Scientist: Let's start with the design as it stands. The target is a UPF0033 domain-containing protein from Carboxydothermus, possibly one domain of a longer chain: MKVIKTIDLREYVCPMTYVILQAEIANLNSGDKIAAILAGKNTLADVTKSLKMDGHRVEKIEEEGEEIYKIIITVK
The binder is a 72-residue minibinder, and its starting sequence is: GEVIYEKFTVQTPSGELIIEVRYYPNSPDIITREYEAYPMKDGKISKNSFTVVVEYDKNGNIIRMYKVRREN
How does it sit?

Colleague: It lays a β-sheet against the target's helical face. From the binder's strands, Phe8 and Ile19 rest against the target's Met16, Val10 and Leu17 against Ile20, and Phe50 against Gln22 and Ala23. Tyr35 and Val52 cover Val19. Met65, on the last strand, reaches a pocket lined by Cys14, Pro15, Tyr18, Asp46, Val47 and Ser50. At the edge, loop residue Ser14 hydrogen-bonds to the target's Lys5 and Glu24. Nothing here has been tested at the bench: the structures and the effects on binding are all model predictions.

Scientist: Classify the effect of Leu17→Asn plus Tyr66→Met on interface affinity: enhancing, neutral or detrimental?

Colleague: Detrimental, by prediction, so the starting design remains the best design so far. Leu17 sits on strand 2 against the target's Ile20 and Ala23; Asn17 only grazes Ala23. A polar side chain probably suits that greasy patch poorly. Residue 66 makes slight contact with the target's Tyr18 either way.

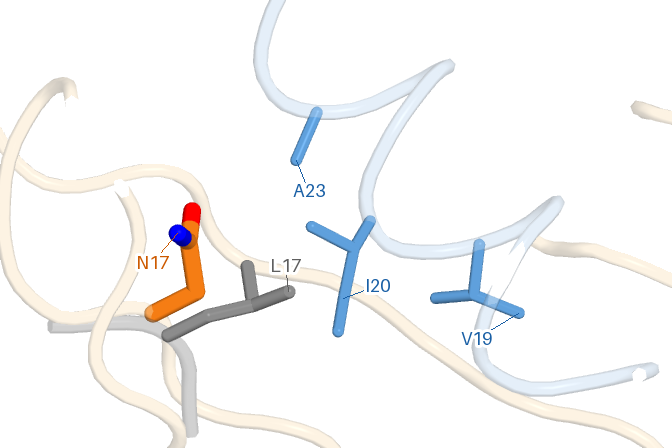
Close-up of Leu17→Asn, with the old side chain in gray, the new one in orange and the target's Val19, Ile20 and Ala23 in blue. The close-ups each come from a single predicted structure, whose polar contacts are dashed; the text follows the consensus of the predictions, so the two can differ.

Scientist: Does Val54→Phe with Met65→Tyr make the binder–target association less stable?

Colleague: Yes, much less stable, according to the model, and neither mutation is kept. Val54 touches the target's Pro15, and Met65 fills the neighboring pocket. Both replacements are bulky aromatics, which may be hard to fit side by side. That is only a guess, because the model can't place this variant reliably and there are no new contacts to compare.

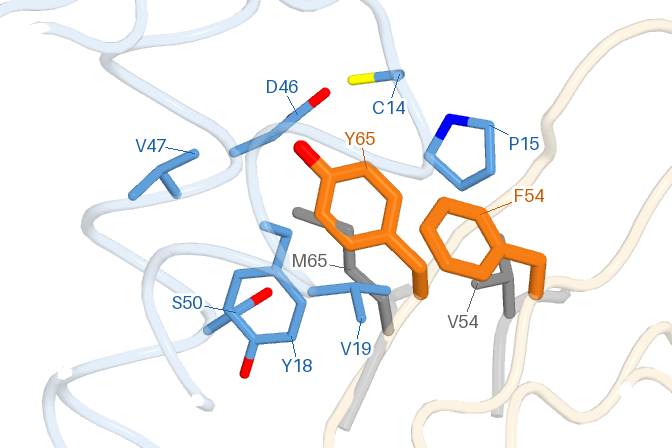
Close-up of Met65→Tyr and Val54→Phe, with the target's Cys14, Pro15, Tyr18, Val19, Asp46, Val47 and Ser50.

Scientist: Next is a triple: Ser14→Gln, Tyr56→Arg and Met65→Phe. Does it strengthen or weaken the complex?

Colleague: It's predicted to weaken it, so the best design so far is unchanged. Phe65 keeps most of the pocket but loses the target's Pro15. Gln14 lies against Glu24 and bonds to Asn27, giving up Ser14's hydrogen bonds to Lys5 and Glu24. Arg56, like Tyr56, sits at the fringe. The lost hydrogen bonds at the edge may matter, but the three mutations can't be separated.

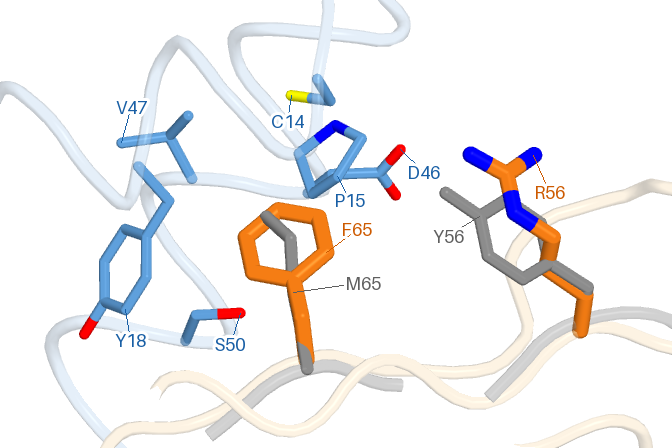
Close-up of Met65→Phe and Tyr56→Arg, with the target's Cys14, Pro15, Tyr18, Asp46, Val47 and Ser50.

Scientist: I only have budget for variants that improve binding. Does Phe50→Tyr, Met65→His, Lys67→Glu qualify?

Colleague: It doesn't; predicted binding drops sharply, and the variant is set aside. Before the change, Phe50 covers the target's Gln22 and Ala23, Met65 fills its pocket, and Lys67 lies along Gln22 while its backbone bonds to Tyr18. All three replacements are more polar or reverse a charge, and Glu67 would come near the target's acidic Asp54, a likely repulsion. Again the model gives no dependable placement, so the contacts can't confirm it.

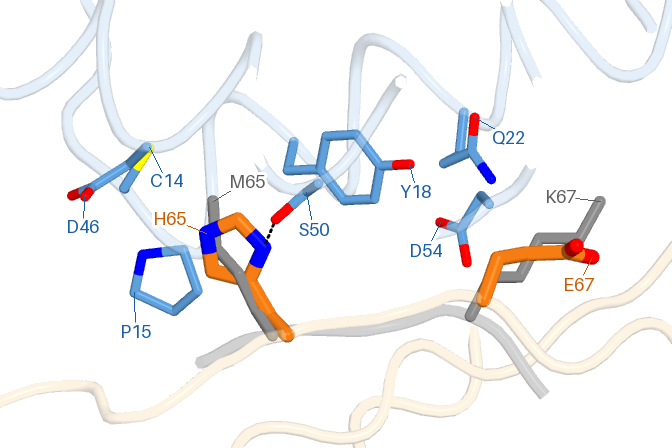
Close-up of Met65→His and Lys67→Glu, with the target's Cys14, Pro15, Tyr18, Gln22, Asp46, Ser50 and Asp54.

Scientist: Should Phe50→Val with Met65→Tyr go into the affinity-maturation round?

Colleague: No; the prediction is that it undermines binding, and the best design so far stays put. Val50 still reaches the target's Gln22 and Ala23, though it is smaller than Phe and probably covers less of them. Tyr65 holds Cys14, Tyr18, Asp46 and Ser50 but lets go of Pro15 and Val47. The binder's Thr12 also loses its hydrogen bond to Glu24.

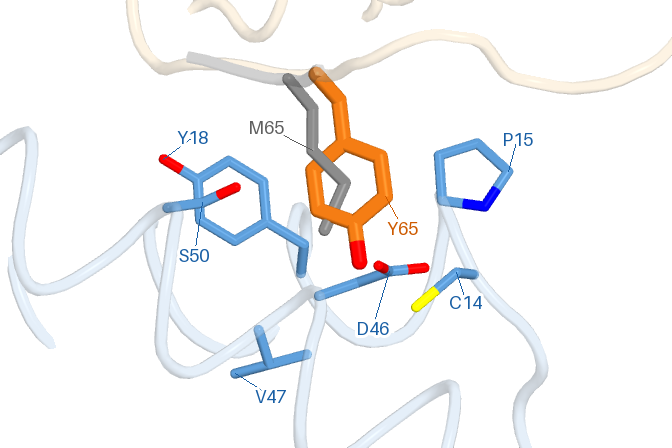
Close-up of Met65→Tyr, with the target's Cys14, Pro15, Tyr18, Asp46, Val47 and Ser50.

Scientist: Briefly: Leu17→Met, Ile62→Tyr, Met65→Leu and binding?

Colleague: Impairs it badly, in the model's estimate, so none of the three is carried forward. Met17 actually keeps Ile20 and Ala23 and adds Val19. The losses are elsewhere: Tyr62 swaps the target's Cys14 for Asp46, and Leu65, shorter than Met, no longer touches Cys14, Asp46 or Val47. The emptier pocket is a plausible reason, though not an isolated one.

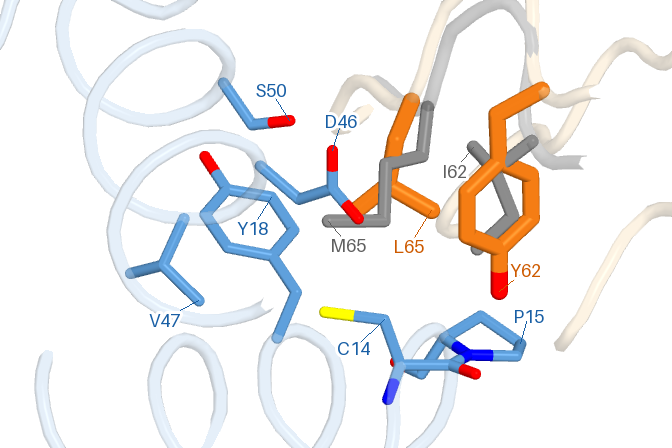
Close-up of Met65→Leu and Ile62→Tyr, with the target's Cys14, Pro15, Tyr18, Asp46, Val47 and Ser50.

Scientist: Classify Ile19→Val with Lys67→Thr: enhancing, neutral or detrimental?

Colleague: Enhancing, as predicted, and this variant becomes the best design so far. Val19, one carbon shorter, loses most of Ile19's contact with the target's Met16. On strand 5, Thr67 stays against Gln22 and trades the backbone hydrogen bond to Tyr18 for two to Asp54, one from its backbone and one from its side chain. Those bonds may account for the gain, but the pair came together. Nearby, the binder's Arg69 now bonds to Gln22 and Tyr66 meets Met53.

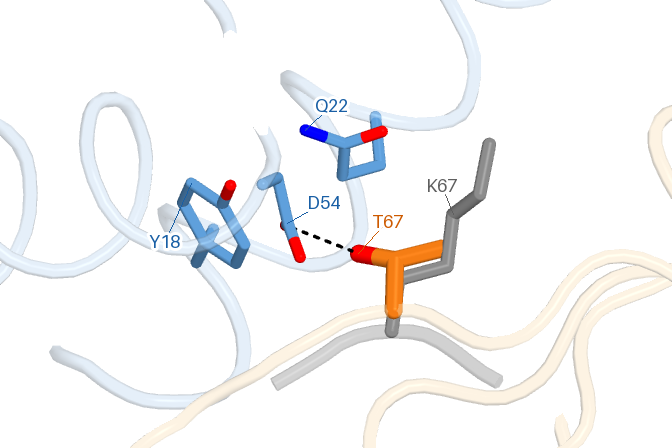
Close-up of Lys67→Thr, with the target's Tyr18, Gln22 and Asp54.

Scientist: Building on that, does Tyr5→Ile, Pro25→Arg, Glu34→Asp make the association less stable?

Colleague: No, the association is predicted to become more stable, and all three mutations join the best design so far. None of these positions, on strands 1, 2 and 3, has a lasting contact with the target before or after. The contacts therefore don't explain the gain. An effect on the binder's own fold is possible, but nothing here shows it.

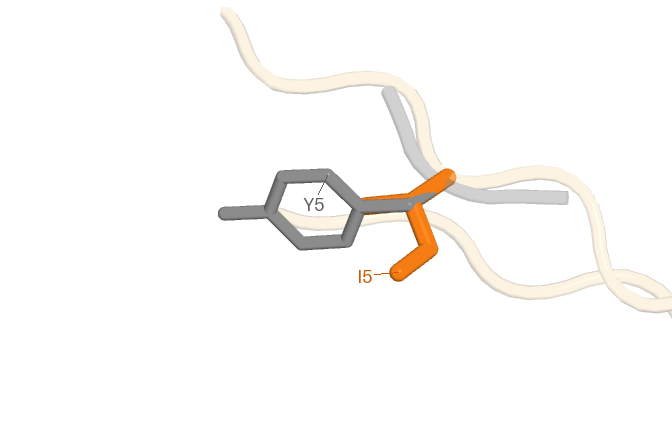
Close-up of Tyr5→Ile, where no target residue is close enough to be drawn.

Scientist: Does Ser14→Leu plus Ala37→Glu strengthen or weaken the complex?

Colleague: The model has it weakening the complex severely, so both are dropped. Ser14 hydrogen-bonds to the target's Glu24 and Asn27; Leu14 merely rests against Glu24. Glu37 does gain something, touching Val19 and Ala23 and bonding to Ala23's backbone, yet the variant still loses. A greasy side chain that can't hydrogen-bond is a likely poor partner for a charged glutamate.

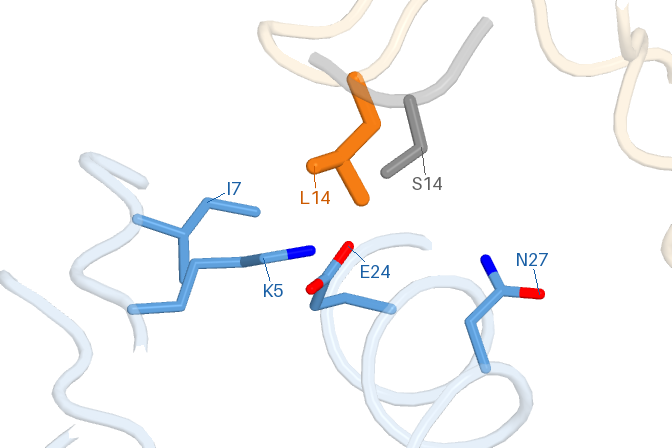
Close-up of Ser14→Leu, with the target's Lys5, Ile7, Glu24 and Asn27.

Scientist: With the same budget rule, does Ser27→Gly, Ile45→Pro, Ile63→Leu qualify?

Colleague: It doesn't; binding is predicted to go down, and the best design so far holds. Residues 27 and 45 sit in loops away from the target. Residue 63 bonds to the target's Lys49 through its backbone, and Leu63 keeps that bond. The contacts leave the loss unexplained.

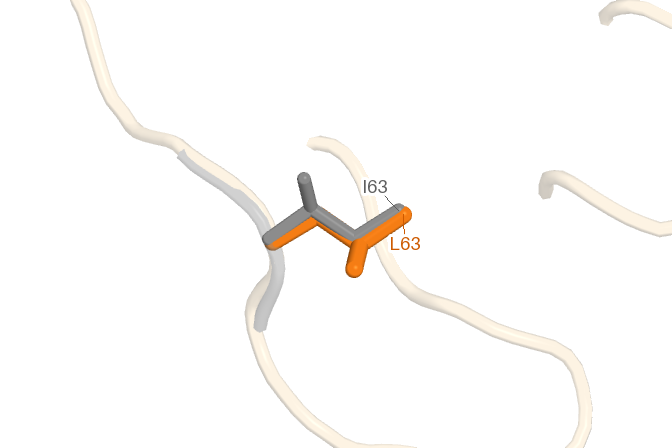
Close-up of Ile63→Leu, where no target residue is close enough to be drawn.

Scientist: Should Glu2→Lys, Ile4→Leu, Ser46→Thr go into the affinity-maturation round?

Colleague: Yes; it seems to boost binding, on the model's prediction, and the three are carried forward as part of the new best design so far. Residues 2 and 4 lie near the start of the chain and 46 in a loop, and none holds a steady contact with the target in either version. The cause can't be read from the interface.

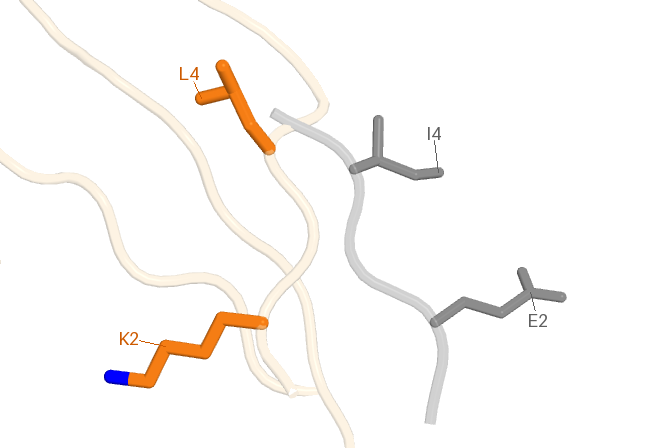
Close-up of Glu2→Lys and Ile4→Leu, with the old binder laid onto the new pose and no target residue close enough to be drawn.

Scientist: Briefly: Gln11→Phe, Met65→Asp and binding?

Colleague: Impairs it, and by a wide margin in the prediction, so neither is kept. Asp65 keeps only a hydrogen bond to the target's Ser50 and abandons Cys14, Pro15, Tyr18 and Asp46. A negative charge is probably unwelcome in a pocket that already contains Asp46. Gln11's backbone bond to the target's Tyr12 also disappears, leaving Phe11 in slight contact.

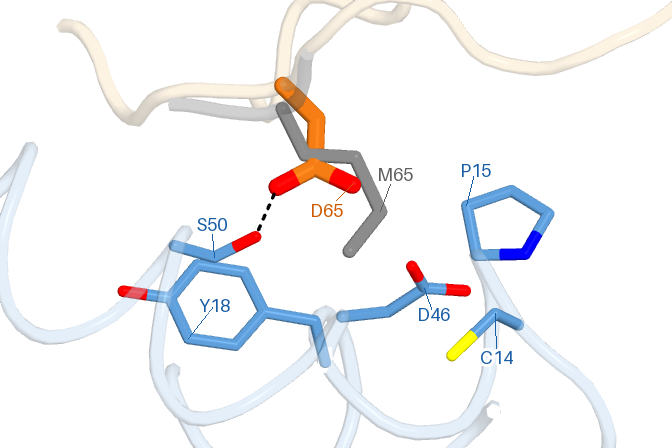
Close-up of Met65→Asp, with the target's Cys14, Pro15, Tyr18, Asp46 and Ser50.

Scientist: Classify Pro13→Arg with Phe50→Gln: enhancing, neutral or detrimental?

Colleague: Detrimental, the model predicts, and the best design so far is unchanged. Phe50 now spans the target's Val19, Gln22 and Ala23; Gln50 reaches only Ala26. Pro13 touches Ile7, while Arg13 finds no partner. Both mutations replace nonpolar contact with polar side chains, a likely shared weakness.

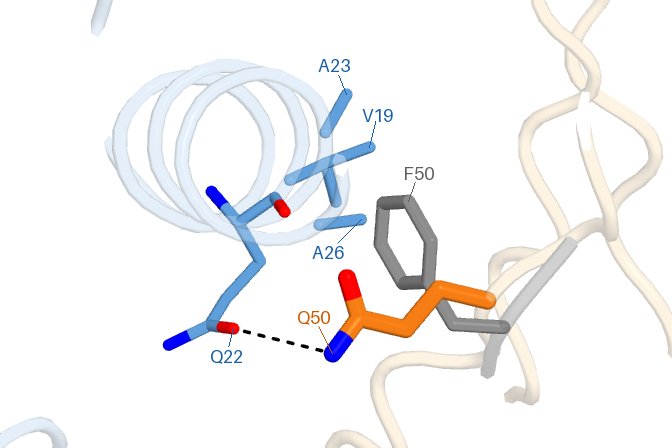
Close-up of Phe50→Gln, with the target's Val19, Gln22, Ala23 and Ala26.

Scientist: Does Leu17→Pro with Ala37→Val make the association less stable?

Colleague: Yes, far less stable by prediction, so both are discarded. Leu17 touches the target's Ala23, and Pro17 touches nothing. Proline also tends to disrupt a strand, which may be why neighboring contacts go too, including Thr12 with Ile20 and Val52 with Tyr18. Residue 37 grazes Val19 in both versions.

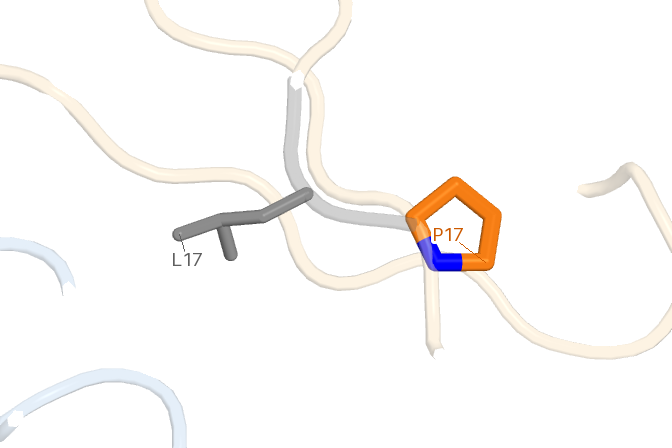
Close-up of Leu17→Pro, with the old binder laid onto the new pose and no target residue close enough to be drawn.

Scientist: Does Ile62→Thr, Tyr66→Ile, Arg69→Phe strengthen or weaken the complex?

Colleague: It weakens it, the model suggests, and the best design so far stands. Thr62 loses Ile62's contact with the target's Cys14, and Phe69 can't replace Arg69's side-chain hydrogen bond to Gln22. Ile66 still meets Met53, as Tyr66 does. Those two losses may outweigh a new bond from the binder's Thr67 to Gln22.

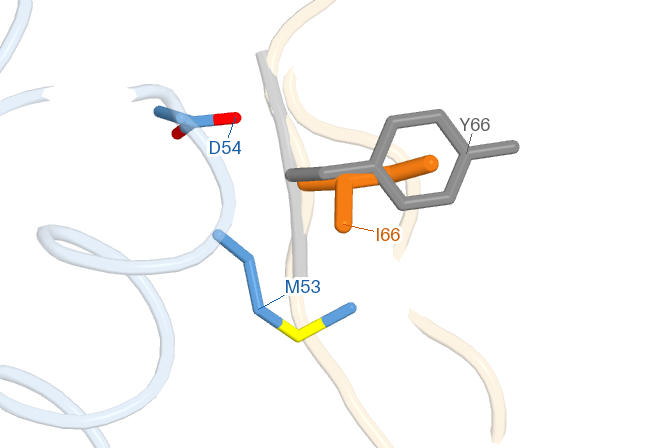
Close-up of Tyr66→Ile, with the target's Met53 and Asp54.

Scientist: And does Ser14→Met, Asn48→Ser, Ile62→Trp qualify for the budget?

Colleague: It doesn't; binding is predicted to go down, and nothing is carried forward. Met14 lies against the target's Ala23 and Glu24 but loses Ser14's hydrogen bonds to Glu24. Ser48 drops Asn48's bond to Asn27. Trp62 shifts from Cys14 to Asp46 and Lys49, and Met65 loses Cys14 as well. The missing hydrogen bonds are a reasonable suspect, with no way to apportion blame.

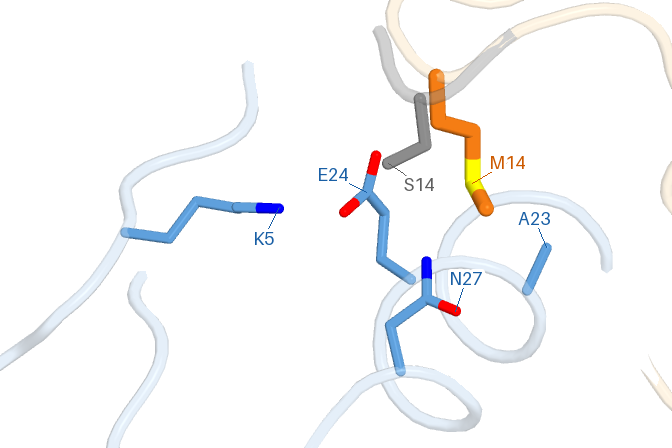
Close-up of Ser14→Met, with the target's Lys5, Ala23, Glu24 and Asn27.

Scientist: So which design comes out on top?

Colleague: The one carrying Ile19→Val, Lys67→Thr, Tyr5→Ile, Pro25→Arg, Glu34→Asp, Glu2→Lys, Ile4→Leu and Ser46→Thr. It is predicted to bind far better than the starting design, with a confidently modelled interface: GKVLIEKFTVQTPSGELIVEVRYYRNSPDIITRDYEAYPMKDGKITKNSFTVVVEYDKNGNIIRMYTVRREN

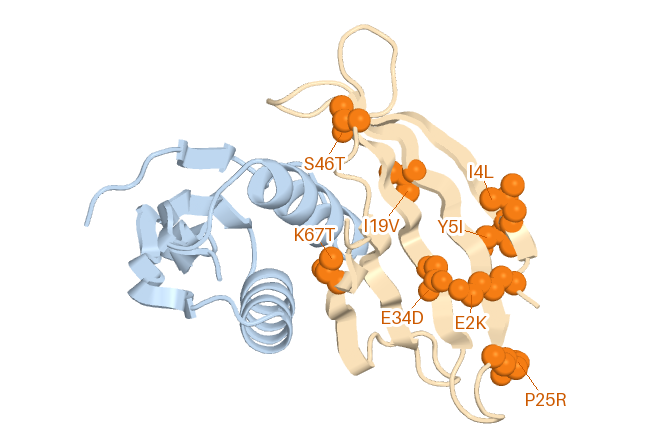
The whole final complex, with the target in pale blue, the binder in pale orange and the side chains that differ from the start as orange spheres.

Scientist: What does this target want from a binder?

Colleague: The predictions favor a nonpolar sheet over the helical face, with hydrogen bonds around its edge. At the center, keep Leu17 and Phe50: Asn, Met and Pro at 17, and Tyr, Val and Gln at 50, all came in losing variants. Keep Met65 in its mixed pocket, since Tyr, Phe, His, Leu and Asp all lost there. Ile62, beside Cys14, did no better as Tyr, Thr or Trp.

At the edge, a small hydrogen-bonding side chain suits position 14, facing Glu24; Gln, Leu and Met all lost. Thr67 looks well placed by Asp54, and Arg69 by Gln22. Avoid polar side chains in the nonpolar center, acid near Asp46 or Asp54, and proline in strand 2. Every one of these mutations was tried in company, so each lesson is a lean, not a proof. And six of the eight mutations kept lie away from the target, so positions outside the interface deserve trials too, even when the contacts can't say why they help.